# Minibinder contacts with a Bacteroidota globin domain

The target was a globin domain-containing protein from Bacteroidota, of which the sequence below may represent one domain. The site was a largely helical surface with a nonpolar centre, bordered by charged residues and loops. All structures and effects on binding came from structure prediction, so they are presumably reasonable guesses, but none was measured.

Target sequence: MTHHQINLIRSSWAKVNEMDVVAVGNLFYNKIFEMAPAARQMFKGSIAEQSRKVFSMLNYVISKLDKLEDIISEVEKLAKRHAGYGVKEEHYTVVGNALLWTLEKGLGEYWNEELKQAWTDCYSTLATAMINAAQPTANAA

Starting binder, 81 residues: SFFDIHSRDFLRPLLRFLGGGAPGFLTFLYAIIRVDMPDLDEEEADKQFAKLLKVAKDGKSSVDQKVDAAMEFFNYPEAKQ

This is the structural model for those sequences.
């Protein structure tokens, strides 16, 4: 990811943080439930509380984007050290699609192809690292 | 820090959504801690993380048991001095 893409993510996320967290959270979780209905049974408590907490986690992750290469390197080291713990999970595709859809709906006129590419590259980088960490040798062909 | 502010209330539901057995996500969170906290006792943290991953992989553990193990690890006090 480039410094420009990091700045685009941080500035657009700042706009999302100005929004009604409950409303944005409803967009996100309802999209997840549309794509993966079984996920409804995994949620306890109110959407408002869950939305605030997911936003706090995203704030933290986004604040670390300048260290992303170091974080990915550490993920790879930890996965290698703990090899054999792989699990095949497709949840990251659902979450990523819901996130991008929510950003598009929430940002409206501020959403454009450059922002879409920045968020897609960021999420894909993180998701790939997490998937590879779960199954570091399972996909060898 | 991320875990000081949000330890109990947000991480549990997210871990439950991921099914409790999300080793890649757990590894990502731990990687952030290792990069961001230079005073961490890395050898002890690695031992505890290995125990967490065994629970996360365990086909016999319930989602609740996996989530509890993760919460215990990520609520691990930074002050291990």
């Amino acid at each position: 990811m480039t410094h420009h893409q990091i700045n685009l993510i941080r500035s657009s996320w700042a706009k999302v943080n100005e929004m009604d967290v409950v409303a944005v959270g409803n967009l996100f979780y309802n999209k997840i439930f549309e794509m993966a209905p079984a996920a409804r049974q995994m949620f306890k408590g109110s959407i408002a509380e869950q939305s605030r907490k997911v936003f706090s986690m995203l704030n933290y992750v986004i604040s670390k984007l300048d260290k992303l290469e170091d974080i990915i390197s550490e993920v790879e080291k930890l996965a290698k050290r703990h090899a054999g713990y792989g699990v095949k999970e497709e949840h990251y595709t659902v979450v990523g699609n819901a996130l991008l859809w929510t950003l598009e709906k929430g940002l409206g006129e501020y959403w454009n192809e450059e922002l879409k590419q920045a968020w897609t590259d960021c999420y894909s980088t993180l998701a790939t690292a997490m998937i590879n960490a779960a199954q570091p040798t399972a996909n060898a062909a | 820090s991320f875990f000081d502010i949000h330890s109990r209330d947000f991480l549990r539901p997210l871990l439950r959504f991921l099914g409790g057995g999300a080793p890649g996500f757990l590894t990502f969170l731990y990687a952030i801690i290792r990069v961001d906290m230079p005073d961490l006792d890395e050898e002890e943290a690695d031992k505890q993380f290995a125990k967490l991953l065994k629970v996360a992989k365990d086909g016999k553990s319930s989602v609740d048991q996996k989530v509890d193990a993760a919460m215990e690890f990520f609520n691990y006090p930074e002050a291990k001095q």

Binder helix 1 lay near target M42 and F43, helix 2 ran across target V75 and M130, and helix 3 reached target R81 to Y85. Each variant was made from, and compared with, the best design so far, called the working design. All replacements were in the binder.

## Helix 1 and neighbouring contacts

R16I, in helix 1, left predicted binding about the same and was not kept. Isoleucine rested against target M42 as arginine had, suggesting that this contact did not need a charge.

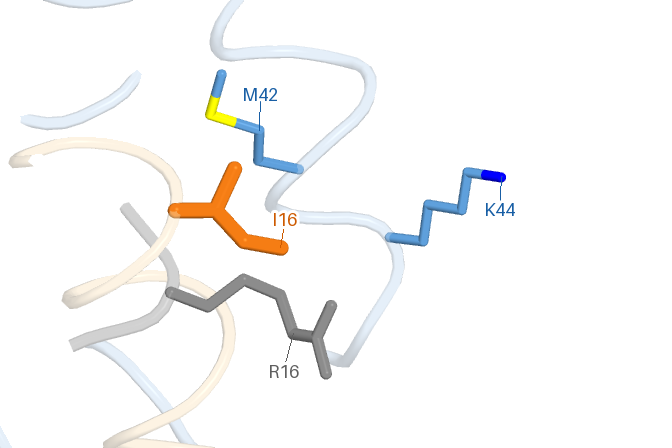
R16I beside target M42 and K44, with the old side chain in gray, the new one in orange and target residues in blue. Throughout, dashed lines are the polar contacts of just the one model drawn; a bond that most other predictions lack is treated as absent in the text.

K54A, in helix 3, made no appreciable difference to the modelled interface and was set aside. The lysine had only grazed target Y85, so little was given up when alanine made no lasting contact.

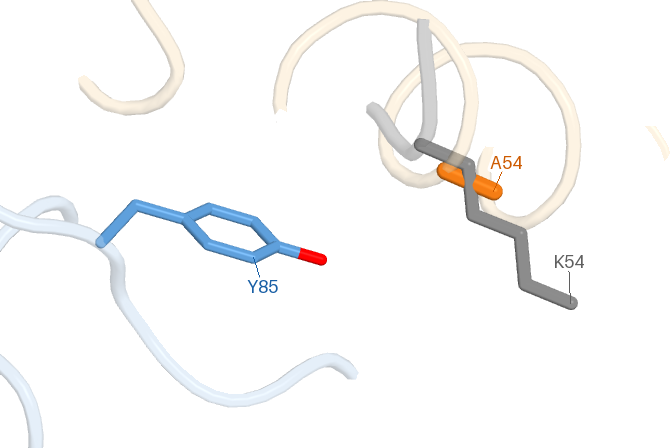
K54A near target Y85.

With L18K, in helix 1, the variant was expected to bind about as well as before, and leucine was retained. Leucine had brushed target H91, and lysine was similarly peripheral, skimming H91 and M42.

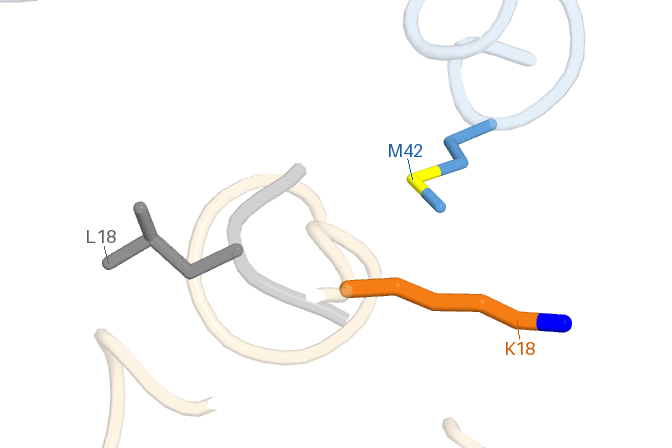
L18K near target M42, with the old binder superposed on the new pose.

R16N gave a better predicted binder and became the working design. Asparagine still lay against target M42, but nearby the backbones of binder F17 and G21 gained hydrogen bonds to target H91 and Y92, and binder L18 settled against Y92. Binder D9 and P13 lost contacts, so the benefit may have come from a reseating of helix 1.

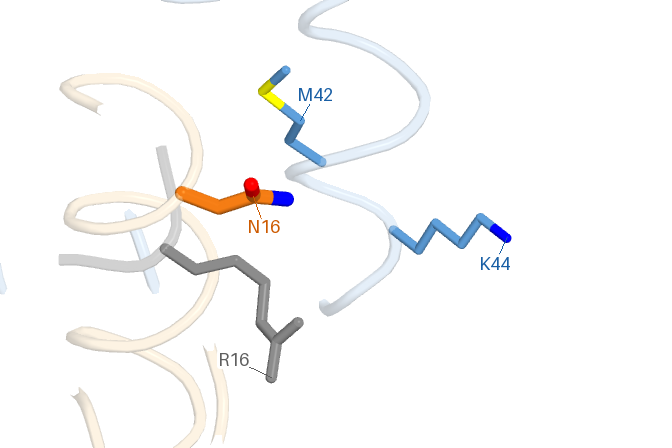
R16N beside target M42 and K44.

N16V, F28L and R34N together were expected to make a far weaker binder and were rejected. The variant could not be placed reliably on the target, leaving its contacts unknown. In helix 2, F28 had filled a nonpolar patch of target V61, I71, V75, L126 and M130, and R34 had formed a salt bridge with target E74. Disrupting either could have been costly, but no single replacement could be blamed.

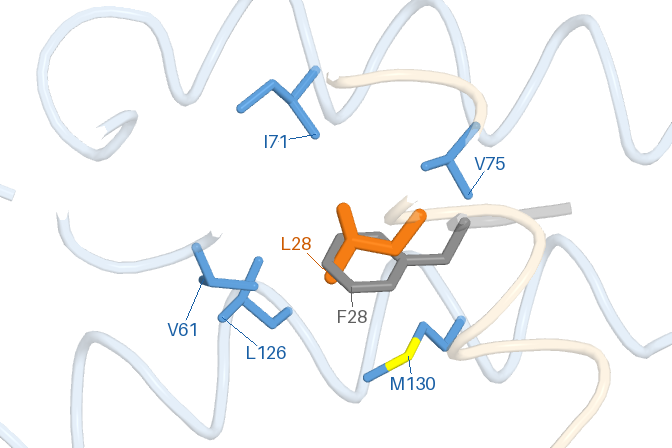
F28L with target V61, I71, V75, L126 and M130.

N16K alone left the modelled interface about as good, so asparagine stayed. Lysine also leaned on target M42, a contact that evidently accommodated quite different side chains.

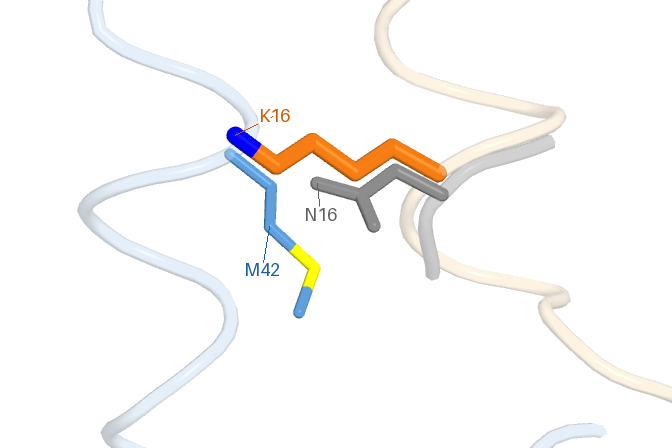
N16K beside target M42.

F17N, in helix 1, produced a poorer predicted binder and was discarded. The phenylalanine had been nestled among target I32, A39, M42, F43, H91, V94 and V95, whereas asparagine only just reached M42. A small polar side chain probably could not fill this mostly hydrophobic pocket.

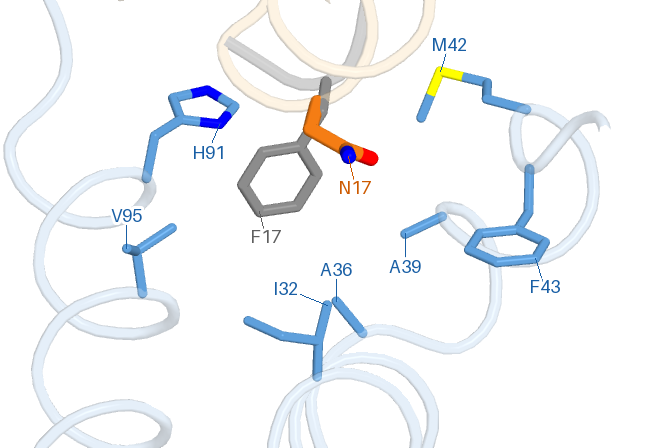
F17N among target I32, A36, A39, M42, F43, H91 and V95.

## The N-terminal loop and interface margins

The modelled interface improved with H6F, in the N-terminal loop, and this replacement was carried forward. Neither side chain made a persistent contact with the target. However, binder F2 gained contact with target M57, while binder I5 and S7 engaged target K53, the latter by a hydrogen bond. Binder F10 and R34 gave up contacts with target M57 and L78, respectively. The effect was presumably indirect, perhaps through the loop's conformation.

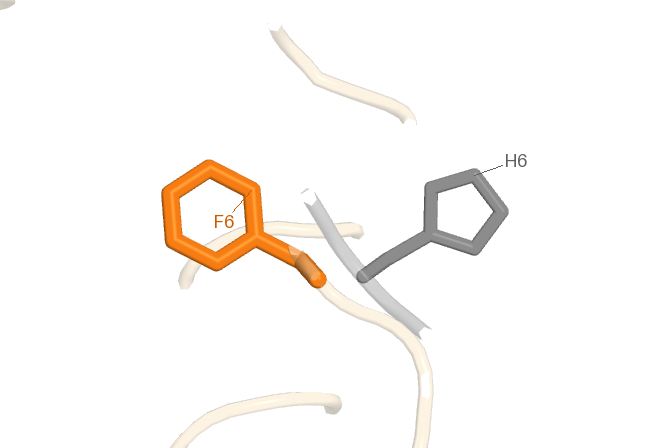
H6F, with no target residue close enough to be drawn.

A45S, in helix 3, gave neither a better nor a poorer predicted binder and was not adopted. Both side chains stayed clear of the target, leaving the added hydroxyl without a partner there.

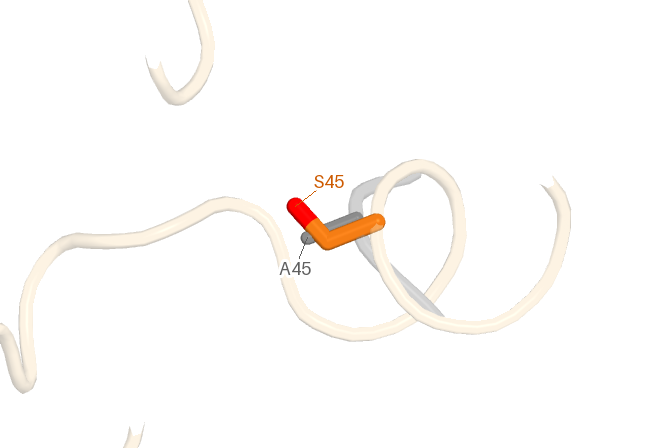
A45S, with no target residue near enough to be shown.

The variant combining N16K, D36L and P77E was expected to be a far stronger binder and became the working design. In helix 2, D36 had formed a hydrogen bond to target Y60 and salt bridges with target K64 and K67. Leucine instead lay against all three, plausibly using the aromatic ring and the lysines' hydrocarbon stems. Binder K16 still met target M42, and position 77, in helix 4, remained outside the interface.

Elsewhere, binder S1 gained a backbone hydrogen bond to target S56, the backbones of binder L18 and target E90 paired, and binder P23 met target V87. The bonds from binder F17 and G21 to target H91 and Y92 disappeared. N16K had been neutral earlier and D36L was the most direct interface change, but the gain could be assigned only to the combination.

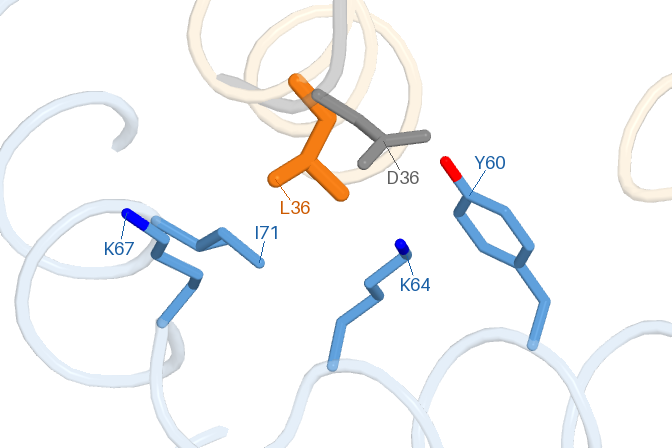
D36L with target Y60, K64, K67 and I71.

## Contacts along target residues 74 to 87

With D46S, in helix 3, the modelled interface deteriorated sharply, and aspartate was retained. Its salt bridge with target R81 gave way to a glancing contact, probably because serine was both shorter and uncharged. The contacts of binder L18 with target E90 and binder P23 with target V87 also vanished, while the earlier bonds to target H91 and Y92 returned.

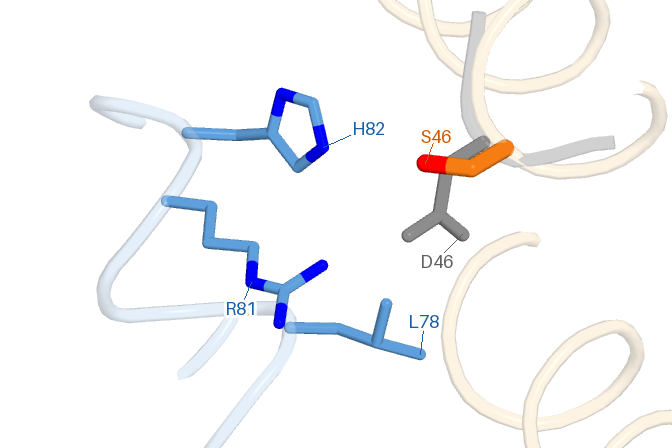
D46S near target L78, R81 and H82.

P13L, M37V and K57R jointly gave a much poorer predicted binder and were dropped. In helix 3, K57 had lain against target Y85 and V87 and hydrogen-bonded to the Y85 backbone; arginine bonded to the backbone of target H82 instead. In helix 1, L13 extended proline's contact with target F43 to M42 and Q50, while loop residue V37 lost methionine's faint contact with target Y60. Losing the hold on Y85 may have mattered, but was not tested separately.

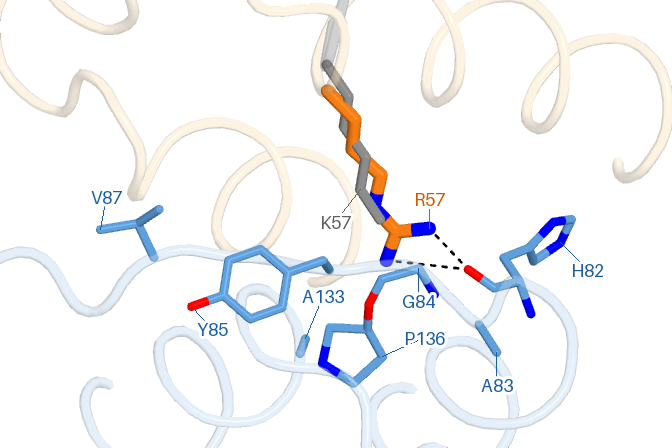
K57R with nearby target residues including H82, Y85 and V87.

Y30R, in helix 2, was expected to make a much weaker binder and was not kept. Both side chains lay against target L78, so the local contacts did not explain the decline. An aromatic ring may cover leucine better, and a positive charge may be unwelcome near target R81. The contacts with target E90 and V87 shifted as they had with D46S.

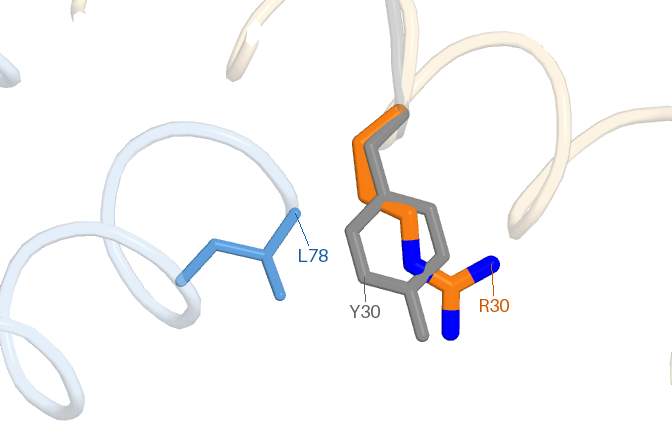
Y30R beside target L78.

The modelled interface deteriorated greatly with A31G, also in helix 2, so alanine stayed. Its methyl group had fitted against target E74 and V75, which glycine hardly reached. Removing it probably left a gap and may have loosened the helix, since glycine is a poor helix former.

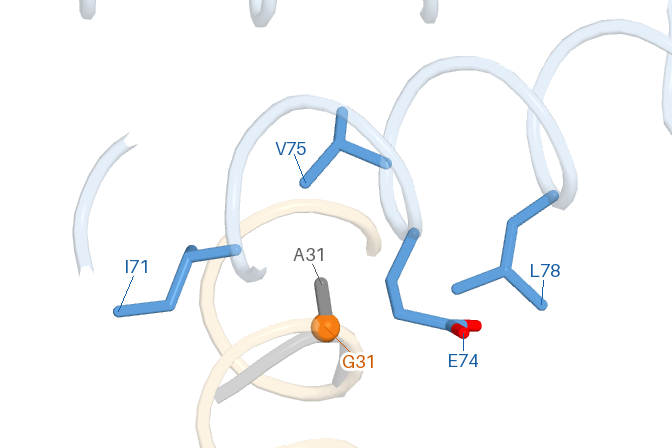
A31G with target I71, E74, V75 and L78.

## Contacts around target Y60, Y92 and M130

L18F, F25L and D58R together yielded a far poorer predicted binder and were rejected. Binder F18 touched target H91, Y92 and V95 but lacked the backbone bond to E90. In helix 2, L25 lost phenylalanine's contacts with target M57 and M130, and loop residue R58 lost aspartate's marginal contact with target Y85. Reduced burial against the methionines was a plausible cause, though not an isolated one.

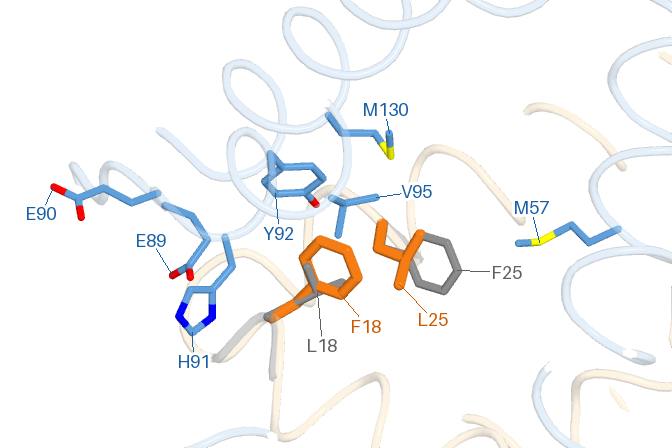
L18F and F25L with target M57, E89, E90, H91, Y92, V95 and M130.

L36Q was expected to give a far weaker binder, and leucine was kept. Glutamine hydrogen-bonded to target Y60 but no longer lay against K64 or K67. Aspartate had made a bond to Y60 too, so nonpolar coverage appeared more valuable here than that bond. This supported a role for D36L in the earlier gain.

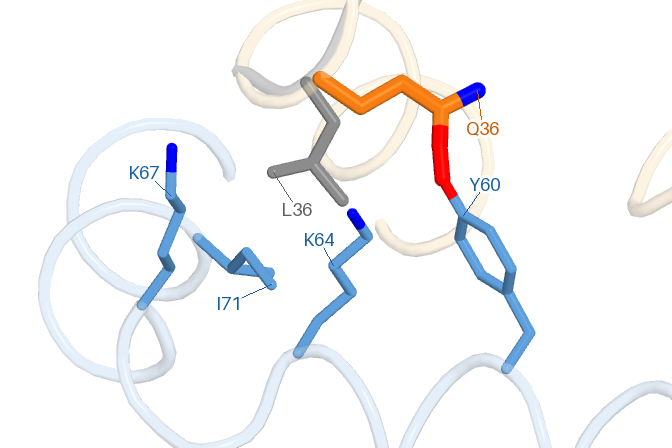
L36Q with target Y60, K64, K67 and I71.

Combining F2P, I5T and L18I made the modelled interface deteriorate markedly, and none was adopted. In the N-terminal loop, P2 still met target Y60, while T5 kept target M57 but lost K53. Binder I18 stayed against target Y92 without the backbone bond to E90, and binder K57 lost its hydrogen bonds to target Y85. These scattered losses could not be traced to one replacement.

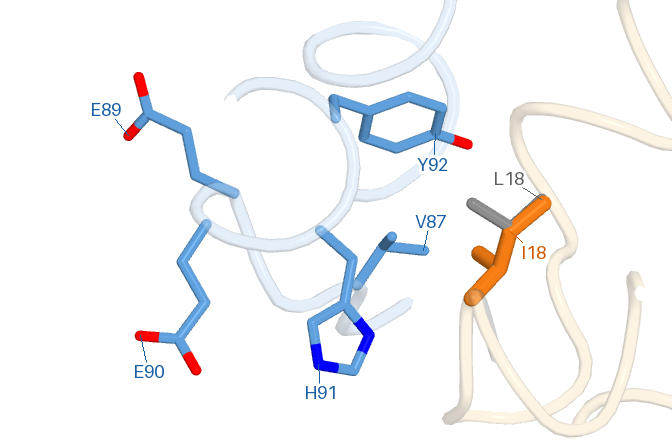
L18I with target V87, E89, E90, H91 and Y92.

F2H alone gave a much poorer predicted binder and was set aside. Histidine remained against target Y60, though its more polar ring may have suited that surface less well. Binder D4 gained a salt bridge with target K53, but binder S1, L18 and P23 lost their links to target S56, E90 and V87, suggesting a wider change of pose.

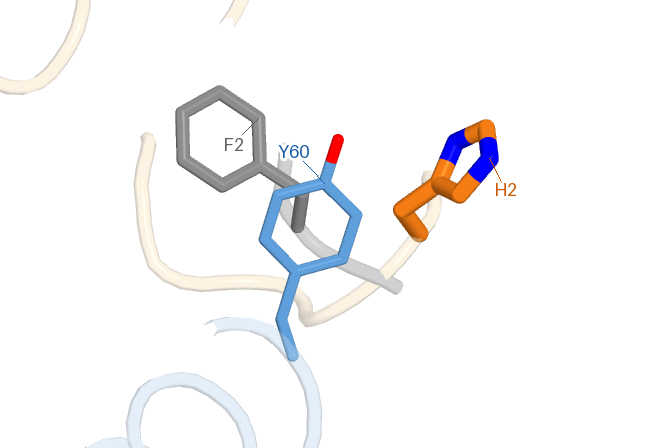
F2H beside target Y60.

With F25I, I32W and K57W, the variant was expected to be a much weaker binder and was discarded. Binder I25 kept target M130 but lost M57, and binder W57 touched target Y85 without lysine's hydrogen bonds. In helix 2, W32 added target V61 and K64 to isoleucine's contacts with Y60 and I71. This broader coverage did not rescue the combination, whose individual effects remained unresolved.

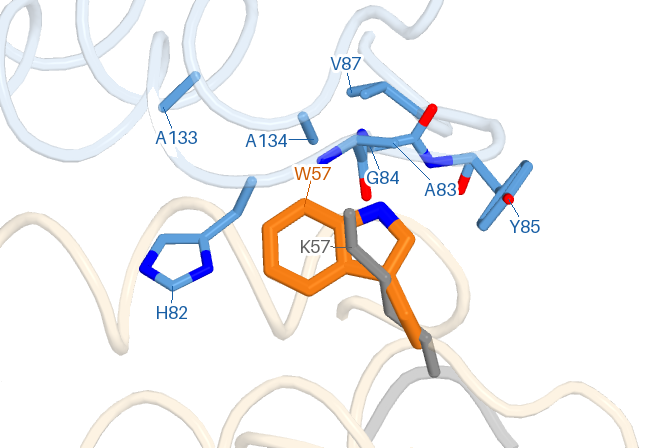
K57W with nearby target residues including H82, Y85, V87 and A133.

## The final complex

The best design was the variant that introduced N16K, D36L and P77E. It differed from the start by H6F, R16K, D36L and P77E, and was a far better predicted binder with a confidently modelled interface.

Final binder: SFFDIFSRDFLRPLLKFLGGGAPGFLTFLYAIIRVLMPDLDEEEADKQFAKLLKVAKDGKSSVDQKVDAAMEFFNYEEAKQ

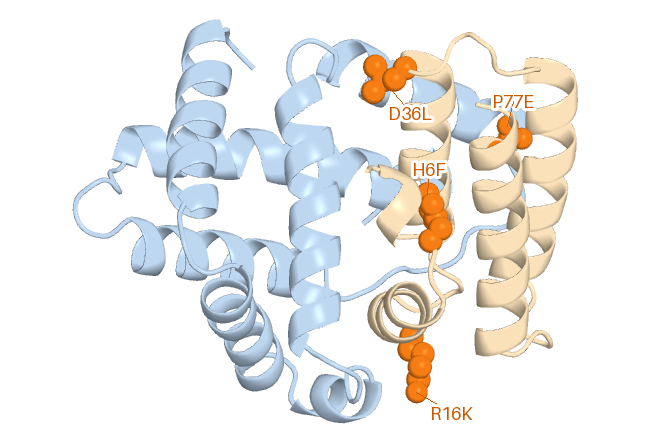
The whole final complex, with the target in pale blue, the binder in pale orange and side chains that differ from the start as orange spheres.

## What this surface asks of a binder

The predictions favored a large hydrophobic side chain at binder position 17, in the pocket around target F43 and V95. Along helix 2, they favored tyrosine at 30 against target L78, alanine at 31 against E74 and V75, and leucine at 36 across Y60, K64 and K67. At the edges, they favored phenylalanine at binder position 2 against target Y60, aspartate at 46 opposite R81 and, apparently indirectly, phenylalanine at 6.

Binder F25 and F28 covered the nonpolar centre around target M130, while binder R34 and K57 held target E74 and Y85. These looked worth preserving, although they were changed only in combinations. Binder position 16 accepted several kinds of side chain, and positions 45 and 54 tolerated the replacements tried.

The predictions argued against making the hydrophobic contacts smaller or more polar, and against removing the charge that faced target R81. They also favored keeping binder L18 at target E90 and binder P23 at target V87, an arrangement lost in several of the poorer predicted binders.